The surface that this binder covers is mostly greasy. Leucines from several target helices form its floor, a tryptophan and a histidine stand to one side, a phenylalanine sits at the far end, and lysines and arginines are scattered around the rim. It belongs to 26S proteasome non-ATPase regulatory subunit 14, the enzyme that removes ubiquitin chains from proteins as the proteasome takes them in. The binder is a small helical protein of 73 residues.

Target sequence: MDRLLRLGGGLTGLGQNPPASDGPVVDTAEQVYISSLALLKMLKHGRAGVPMEVMGLMLGEFVDDYTVRVIDVFAMPQSGTGVSVEAVDPVFQAKMLDMLKQTGRPEMVVGWYHSHPGFGCWLSGVDINTQQSFEALSERAVAVVVDPIQSVKGKVVIDAFRLINPNMMVLGQEPRQTTSNLGHLNKPSIQALIHGLNRHYYSISINYRKNDLEQKMLLNLHKKSWTDGLTLQDYDQHCKVNENTVTEMLDLAKAYNKSLEEEDKMTPEQLAIKNVGKQDPKRHLEERVDALMTSNIVQCLGAMLDTVVFK

Starting binder sequence: GMKEKFLELLNKFGNIDPEIGQMILYTILMIDDEKLREEFIEDLSKAKNLEEVKDVLKYNMEKGDIGFLKELF

Modelled complex:
């Protein structure tokens, strides 16, 4: 097959090979990149909650118009179960999200996930209403559905959805559905179609990619001891460490803002003199944020080992 | 006990190669059956080098029905 003859058809469905989309071409190729950590936590939370549905928030970044990155997830507490997959204080999670926003970090809530144990990936009427609330706060918010029961034999049964913009329906446009590398369906399920796929919401392609926080976590464990790092801290002590870390970050942010105000009043010559041998205050703040996030990831993994795996 | 045995093995192999350490950790977290976890730990204790560890990981991911982990690494 000549690659020149495939020009313009490979990814859009116009004159293409692979199999063509016969309908109007929607020129959006948005993808959701889920970290290995986020996938593991969603699946473990979903499995621990069977037969009940579980849900949580997705921490990540809207990288550009075509890319949503899911870095980590936060399980929401589930009433009536004895299963704990989180060791992180929910009050602290809210403080961390607020601090990320105040410091101008790109990490934010990019959506939510929930489980459909044994009944596949689709959005119910209640799920559509929930997604409307997320989109009201962040128009690009994504809903991820995982089926921990059907995720067997090396496959992950998972999908990502967003509501259809009414203007797209008026124009006759349909969102494209793309393949994922980890068993994302090539064709919509009958249950998803019955429940409003391509009428009320559309599927977004999922891919998996390690993120910098996972790599930083691994480096920190490598530098010291996996045993010491994964030993579960006392819950109250962990909360105190987190509060102290947030206080440090607030102090660094205040010092950075004060430094910027002083620099705005300086000549380039004065600024060069002031900055001789001085470390970048923004880098210190970023290092503290990374340390906070990796420490809480490791604490969560340690809690899973103690309370779910080796209980 | 079994947790301490696992952490000792994780420390041994993860200090050599952090990606192998990550694979070991994520594998034990995703194995649901207690007997399969014990078999995984026993298989790791017999591994003599990182190539044998990779074989143990592949075998136990398939046996534990969590082969999707191979695509994450």
């Amino acid at each position: 097959m000549d690659r020149l003859l495939r020009l313009g058809g490979g990814l859009t469905g116009l004159g293409q090979n692979p199999p063509a989309s016969d309908g109007p071409v929607v020129d959006t190729a948005e993808q959701v990149y889920i970290s290995s950590l986020a996938l593991l936590k969603m699946l473990k939370h979903g499995r621990a909650g069977v037969p009940m549905e579980v849900m949580g928030l997705m921490l990540g970044e809207f990288v550009d118009d075509y890319t949503v990155r899911v870095i980590d997830v936060f399980a929401m507490p589930q009433s009536g179960t004895g299963v704990s997959v989180e060791a992180v204080d929910p009050v602290f999670q809210a403080k961390m999200l607020d601090m990320l926003k105040q410091t101008g970090r790109p990490e934010m809530v990019v959506g939510w996930y929930h489980s459909h144990p044994g009944f596949g990936c689709w959005l119910s009427g209640v799920d559509i209403n929930t997604q409307q609330s997320f989109e009201a706060l962040s128009e690009r918010a994504v809903a991820v559905v995982v089926d921990p029961i059907q995720s067997v034999k090396g496959k992950v049964v998972i999908d990502a959805f967003r509501l259809i913009n009414p203007n797209m329906m008026v124009l006759g446009q349909e969102p494209r559905q793309t393949t994922s590398n980890l068993g994302h369906l090539n064709k919509p399920s009958i249950q998803a179609l019955i429940h409003g796929l391509n009428r009320h919401y559309y599927s977004i392609s999922i891919n998996y990619r390690k993120n910098d926080l996972e790599q930083k976590m691994l480096l920190n464990l490598h530098k010291k001891s996996w045993t010491d790092g994964l030993t579960l801290q006392d819950y109250d002590q962990h909360c105190k460490v987190n509060e102290n870390t947030v206080t440090e970050m607030l102090d660094l942010a205040k010092a950075y803002n004060k430094s910027l105000e002083e620099e705005d009043k300086m000549t380039p010559e004065q600024l060069a003199i002031k900055n001789v041998g001085k470390q970048d205050p923004k880098r210190h703040l970023e290092e503290r944020v990374d340390a906070l996030m990796t420490s809480n990831i490791v604490q969560c993994l340690g809690a899973m080992l103690d309370t779910v795996v080796f209980k | 006990g079994m947790k301490e045995k696992f952490l000792e093995l994780l420390n041994k192999f993860g200090n050599i190669d952090p990606e192998i350490g990550q694979m070991i950790l994520y594998t034990i977290l995703m194995i649901d059956d207690e007997k399969l976890r014990e078999e995984f730990i026993e298989d790791l204790s017999k591994a003599k080098n990182l190539e044998e560890v990779k074989d143990v990981l592949k075998y136990n991911m398939e046996k534990g029905d969590i082969g999707f982990l191979k695509e994450l690494f």

Everything below, the structures as well as the verdicts on binding, was computed, and none of it was measured in a laboratory.

In the starting model, the binder's first two helices did most of the work. M2, K3 and F6 lay against the target's F310, with K3 also pairing with the acidic D306. L7 and L10 reached T227, L230 and W226, while L25 and L29 covered L230, M304 and L305. Y26 and M30 settled around L40, and D32 sat between two basic residues, K44 and R47. From the last helix, F68 and L72 closed over L43 and L39. Each mutant below carried two changes and was compared with the reference, meaning the best design up to that point.

The first mutant combined G21L and I66M. G21, on helix 2, came only marginally near the target's W226, and I66, on helix 5, was just as loosely placed by R47. The pair was predicted to be harmful, so the reference stayed as it was. L21 now lay against H222 and W226, but M66 held no steady contact, and nearby hydrogen bonds from N11 and N15 disappeared. Perhaps the much bulkier leucine disturbed that neighborhood, though the two changes can't be separated.

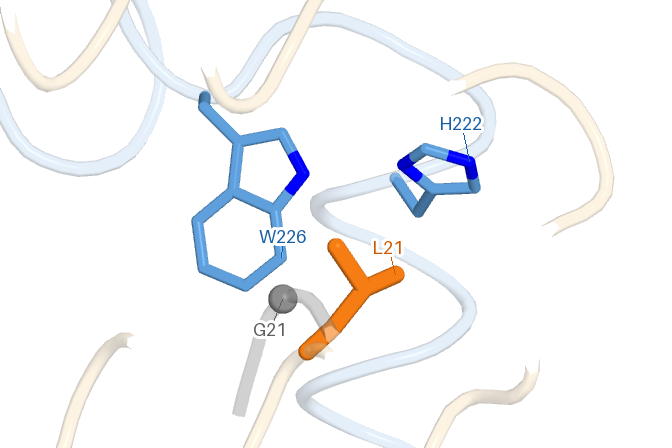
G21L in close-up beside the target's H222 and W226, with the old side chain in gray, the new one in orange and the target's residues in blue. Throughout, dashed lines are the polar contacts of just the one model drawn; the text counts only contacts that most of the models share.

Next came D65R with F68W, both on helix 5. D65 touched V152 and its side chain hydrogen-bonded to the backbone of K153; F68 was buried against L43, G154 and V156. Binding was predicted to be about the same, and the reference was kept. W68 held all of F68's contacts and added K155, which fits one large aromatic replacing another. R65 rested against K153, a residue of like charge, at no visible cost.

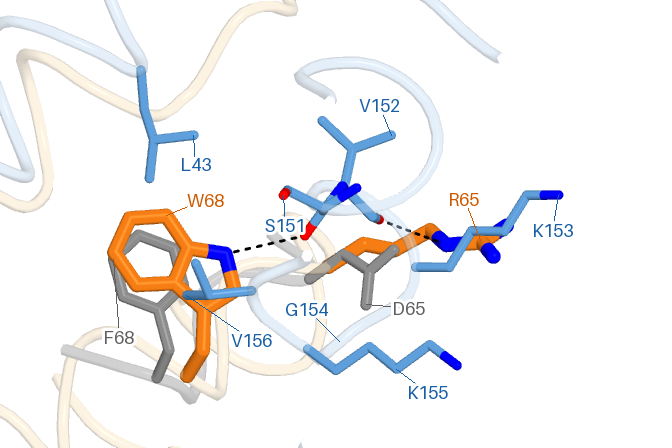
D65R and F68W in close-up, near the target's L43 and the stretch from S151 to V156.

The third mutant paired E19D with L72F. E19, on helix 2, formed a salt bridge with K210, and L72, on helix 5, touched S36, L39 and Y208. This one was predicted to be helpful, and both changes were carried into a new reference. D19 kept the salt bridge, while F72 spread over S35, S36, L39, Y208, R209 and K210. The wider reach of the aromatic ring is a likely contributor, but E19D came with it and may have played a part.

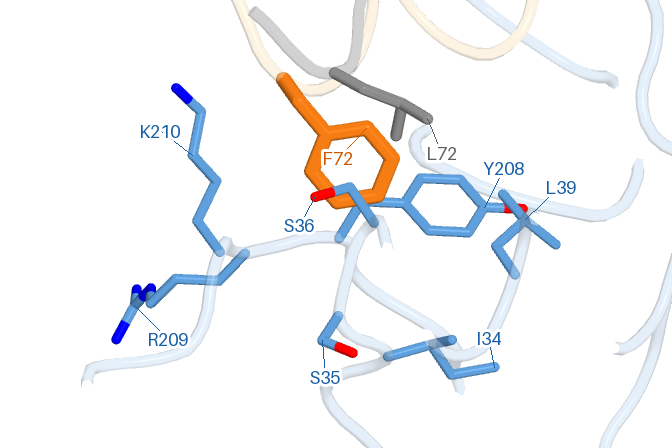
L72F in close-up, surrounded by the target's S35, S36, L39, Y208, R209 and K210.

K3Y and F68D were then tried together. K3 had its salt bridge with D306 and lay along F310; F68 now nestled among L39, L40, L43 and V156. The model expected weaker binding, and neither change was kept. Y3 still covered D306 and F310 and added L305, but the salt bridge was gone. D68 turned to hydrogen bonds with G154 and V156 and left the leucines. A charged side chain is a poor substitute for an aromatic one against greasy neighbors, which may explain part of the loss.

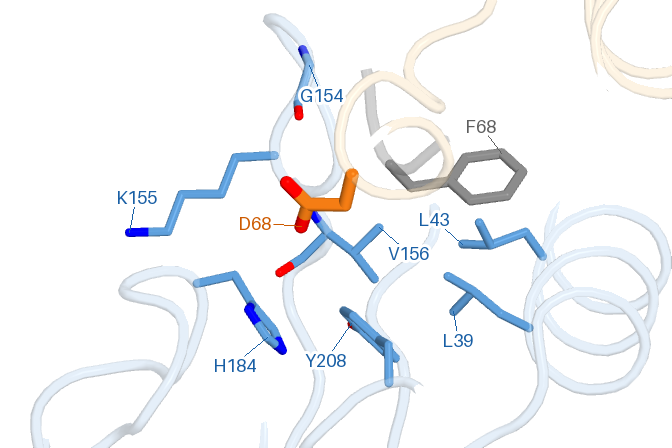
F68D in close-up, with the target's L39, L43, G154, K155 and V156 among the residues drawn.

Position 68 changed again in the next mutant, F68L plus F73Y. F73, near the binder's end, rested on K210. Here too the prediction was harmful, and the reference did not move. Y73 stayed on K210 and gained a hydrogen bond to it, whereas L68 kept L39 and L40 but let go of L43 and V156. The smaller side chain probably filled less of the space, although the pairing leaves that unproven.

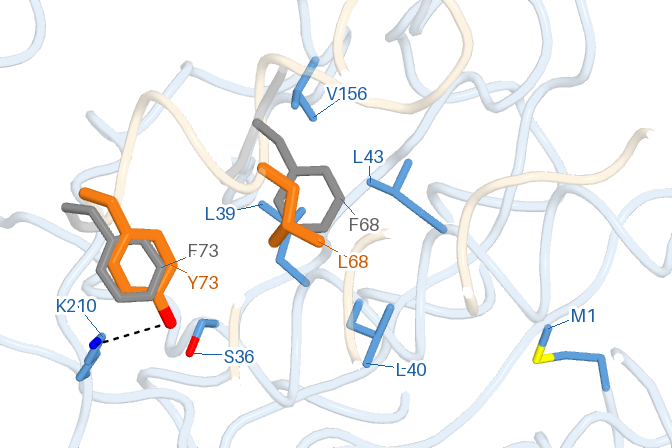
F68L and F73Y in close-up, with the target's L39, L40, L43, V156 and K210 among the residues drawn.

G14N and D19K followed. G14, at the end of helix 1, made hydrogen bonds through its backbone to H222 and W226, and D19 held its salt bridge with K210. Together they were predicted to be severely harmful, and the reference stood. The modeling could not place this mutant on the target with any confidence, so there are no new contacts to read. One plausible factor is charge: K19 would set a positive side chain where a negative one had faced a lysine.

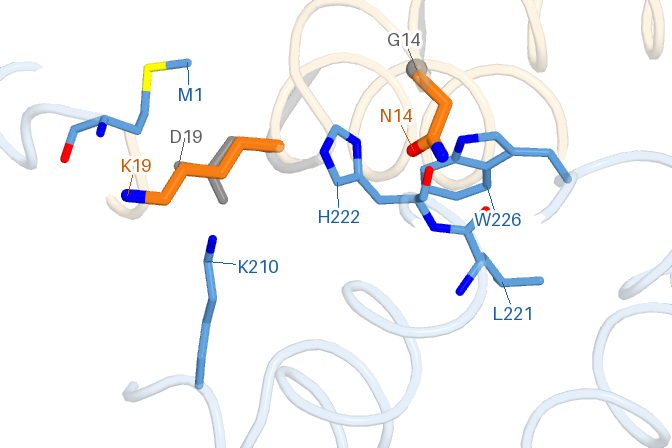
G14N and D19K laid onto the earlier design's pose, with the target's K210, H222 and W226 among the residues drawn.

I28S and I31Y tested two residues at the edge of the contact area. I28 was only loosely near L305, V309 and F310, and I31 hovered by K44. The mutant was predicted to be harmless, with no real gain either, so the reference remained. S28 stayed near V309 and F310, and Y31 near K44, as lightly as before. Residues that contribute little contact may simply have little to lose.

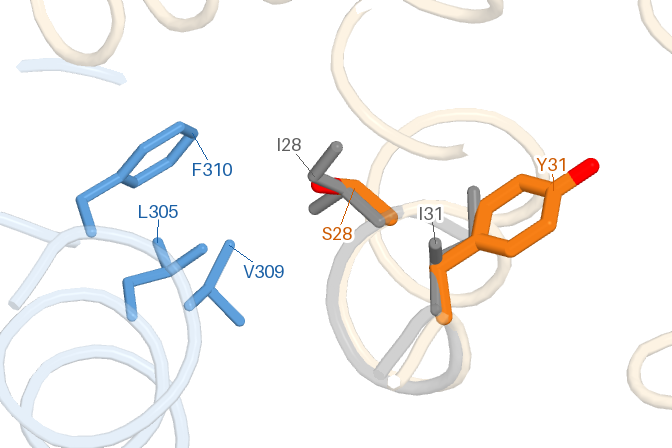
I28S and I31Y in close-up, near the target's L305, V309 and F310.

With D17E and L25A, one change fell at the margin and one in the core. D17 sat loosely by H222, while L25, on helix 2, was pressed against L230 and L305. A large drop in binding was predicted, and both changes were dropped. E17 had no steady contact, and A25 lost both of its partners, coming only faintly near W226. Alanine is much smaller than leucine and probably left a gap there.

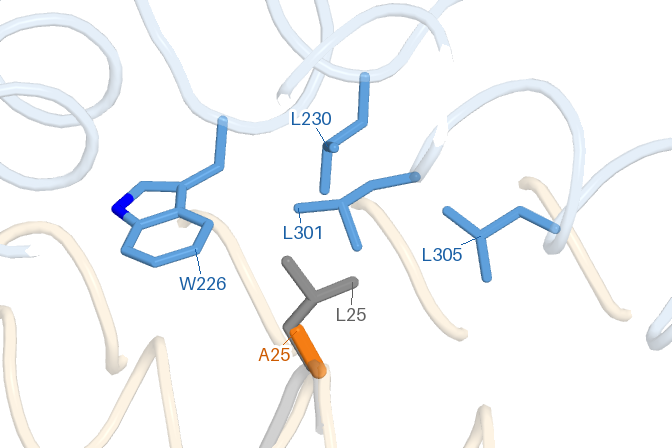
L25A in close-up, with the target's W226, L230, L301 and L305.

N15R and P18V changed the turn between helices 1 and 2. N15 hydrogen-bonded to H222 through its backbone and also to W226; P18 lay against H222. The pair was predicted to be helpful, and both changes joined the reference. V18 now touched L218, L219, H222 and W226, and the side chain of R15 hydrogen-bonded to the backbone of K224. Some older bonds were lost, including those from N11 to T227. The broader greasy contact of V18 may have outweighed them, but R15 could equally have helped.

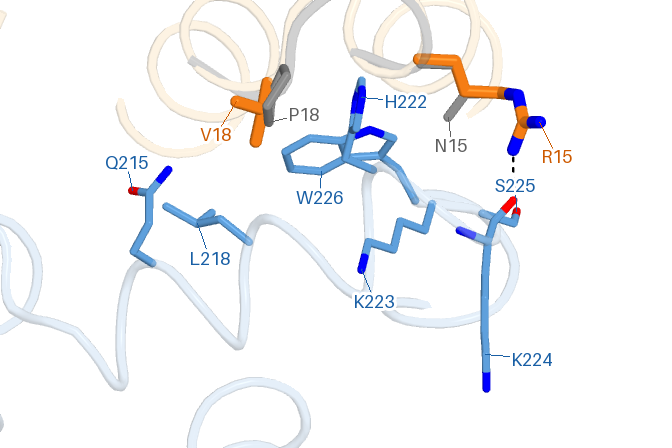
N15R and P18V in close-up, with the target's L218, H222, K224 and W226 among the residues drawn.

L29F and E71D came next. L29, on helix 2, covered L40, M304 and L305, with its backbone bonded to K44, and E71, on helix 5, rested on Y208. Predicted binding hardly changed, so the reference was retained. F29 kept all of those contacts and added L301 and V309, and D71 stayed on Y208. The contacts don't show why the extra reach brought no benefit.

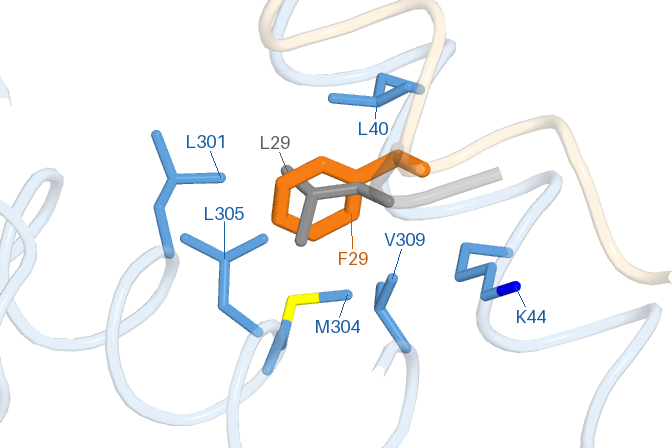
L29F in close-up, with the target's L40, K44, L301, M304, L305 and V309.

In the mutant with N11K and D65G, N11 began with its side chain hydrogen-bonded to the backbone of W226, and D65 with its own backbone bonded to R47. The combination was predicted to be harmful and was not adopted. G65 kept its backbone bond, but K11 moved onto S225 and T227 and lost the one to W226. L7 and R15 lost contacts as well. The longer, charged lysine may not suit the spot that asparagine filled.

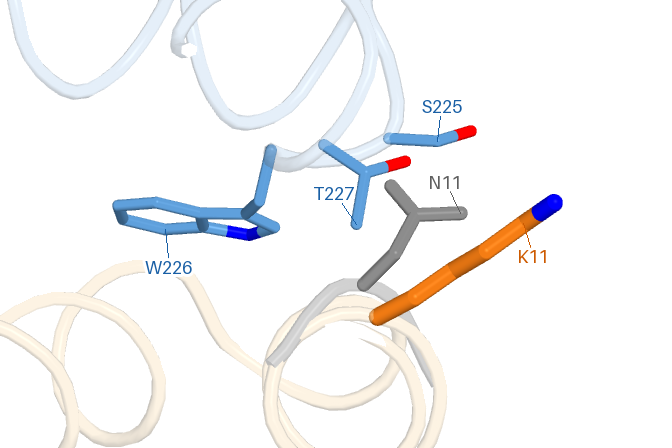
N11K in close-up, beside the target's S225, W226 and T227.

N11H was paired with F72D. N11 started from the same bond to W226, and F72 from its broad contact running from S35 and S36 across to K210. Once more the model expected weaker binding, and the reference held. H11 touched only S225, while D72 kept a single hydrogen bond, to S36. Swapping a large aromatic for a small charged side chain gave up most of that surface, a likely part of the loss.

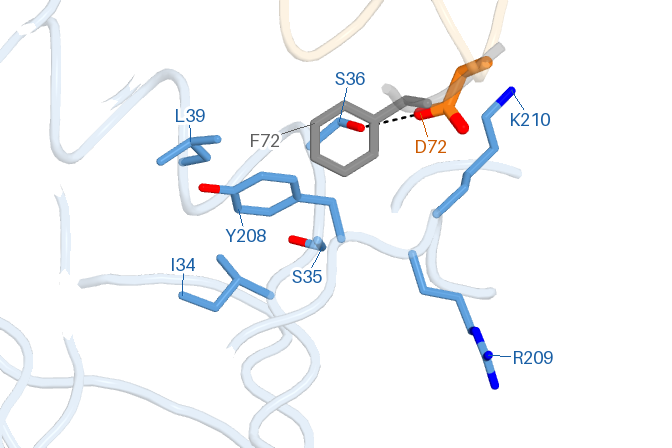
F72D in close-up, with the target's S35, S36, L39, Y208, R209 and K210 among the residues drawn.

G14V and V18Q returned to the turn. G14's backbone was bonded to H222 and W226, and V18 lay across L218, L219, H222 and W226. Together the changes were predicted to be very harmful, and neither was kept. V14 touched W226 but lost both backbone bonds, and Q18 stayed only loosely near V18's four partners. A polar side chain is less at home in that greasy setting, though V14 may matter just as much.

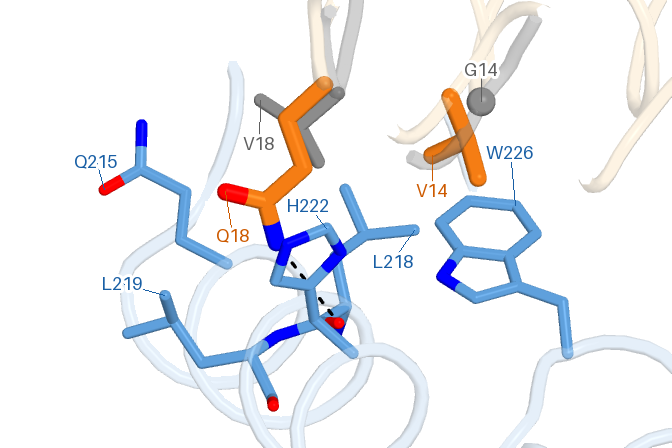
G14V and V18Q in close-up, with the target's L218, L219, H222 and W226 among the residues drawn.

The last mutant joined G21S to R37E. G21 was still only marginally near W226, while R37, on helix 3, hydrogen-bonded through its side chain to the backbone of V309 and lay along V309 and F310. It was predicted to be strongly harmful, leaving the reference in place. Neither new residue kept a steady contact, and the whole binder shifted on the target. Glutamate is shorter than arginine and opposite in charge, so it may have been unable to replace that anchor.

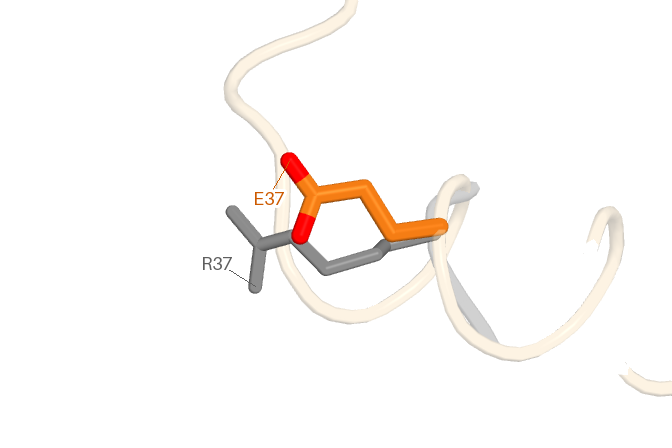
R37E in close-up, with the old binder laid onto the new pose and no target residue close enough to be drawn.

The best design was therefore the one carrying E19D, L72F, N15R and P18V, and its binding was predicted to be far better than that of the starting binder.

Final binder sequence: GMKEKFLELLNKFGRIDVDIGQMILYTILMIDDEKLREEFIEDLSKAKNLEEVKDVLKYNMEKGDIGFLKEFF

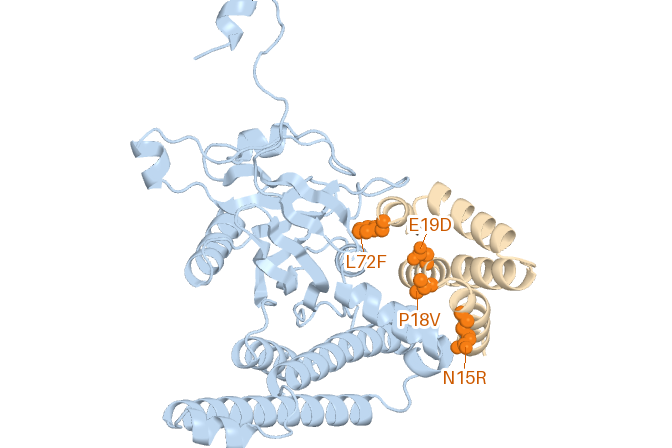
The whole final complex, with the target in pale blue, the binder in pale orange, and the side chains that differ from the start shown as orange spheres.

What this target seems to want, as far as the predictions go, is a greasy, well-filled center with a few well-placed polar contacts around it. Because every mutant carried two changes, each lesson about a single position is tentative. The predictions favor a large aromatic at 68, where tryptophan was tolerated but the mutants with leucine or aspartate did worse, and phenylalanine at 72, over S36, L39 and Y208. They favor leucine at 25, against L230 and L305, and a compact greasy residue such as valine at 18, beside H222 and W226. Position 29 accepted either leucine or phenylalanine.

Around that center, an acidic residue at 19 suits K210, arginine at 37 suits the end of the target near V309 and F310, and asparagine at 11 suits the backbone of W226. Glycine looks safest at 14, since both mutants that replaced it fared much worse, and probably at 21, where leucine and serine each appeared in a losing pair. The changes to avoid are small or charged side chains in the greasy center and a positive charge facing K210. Positions 28 and 31, at the edge, seem freer to vary.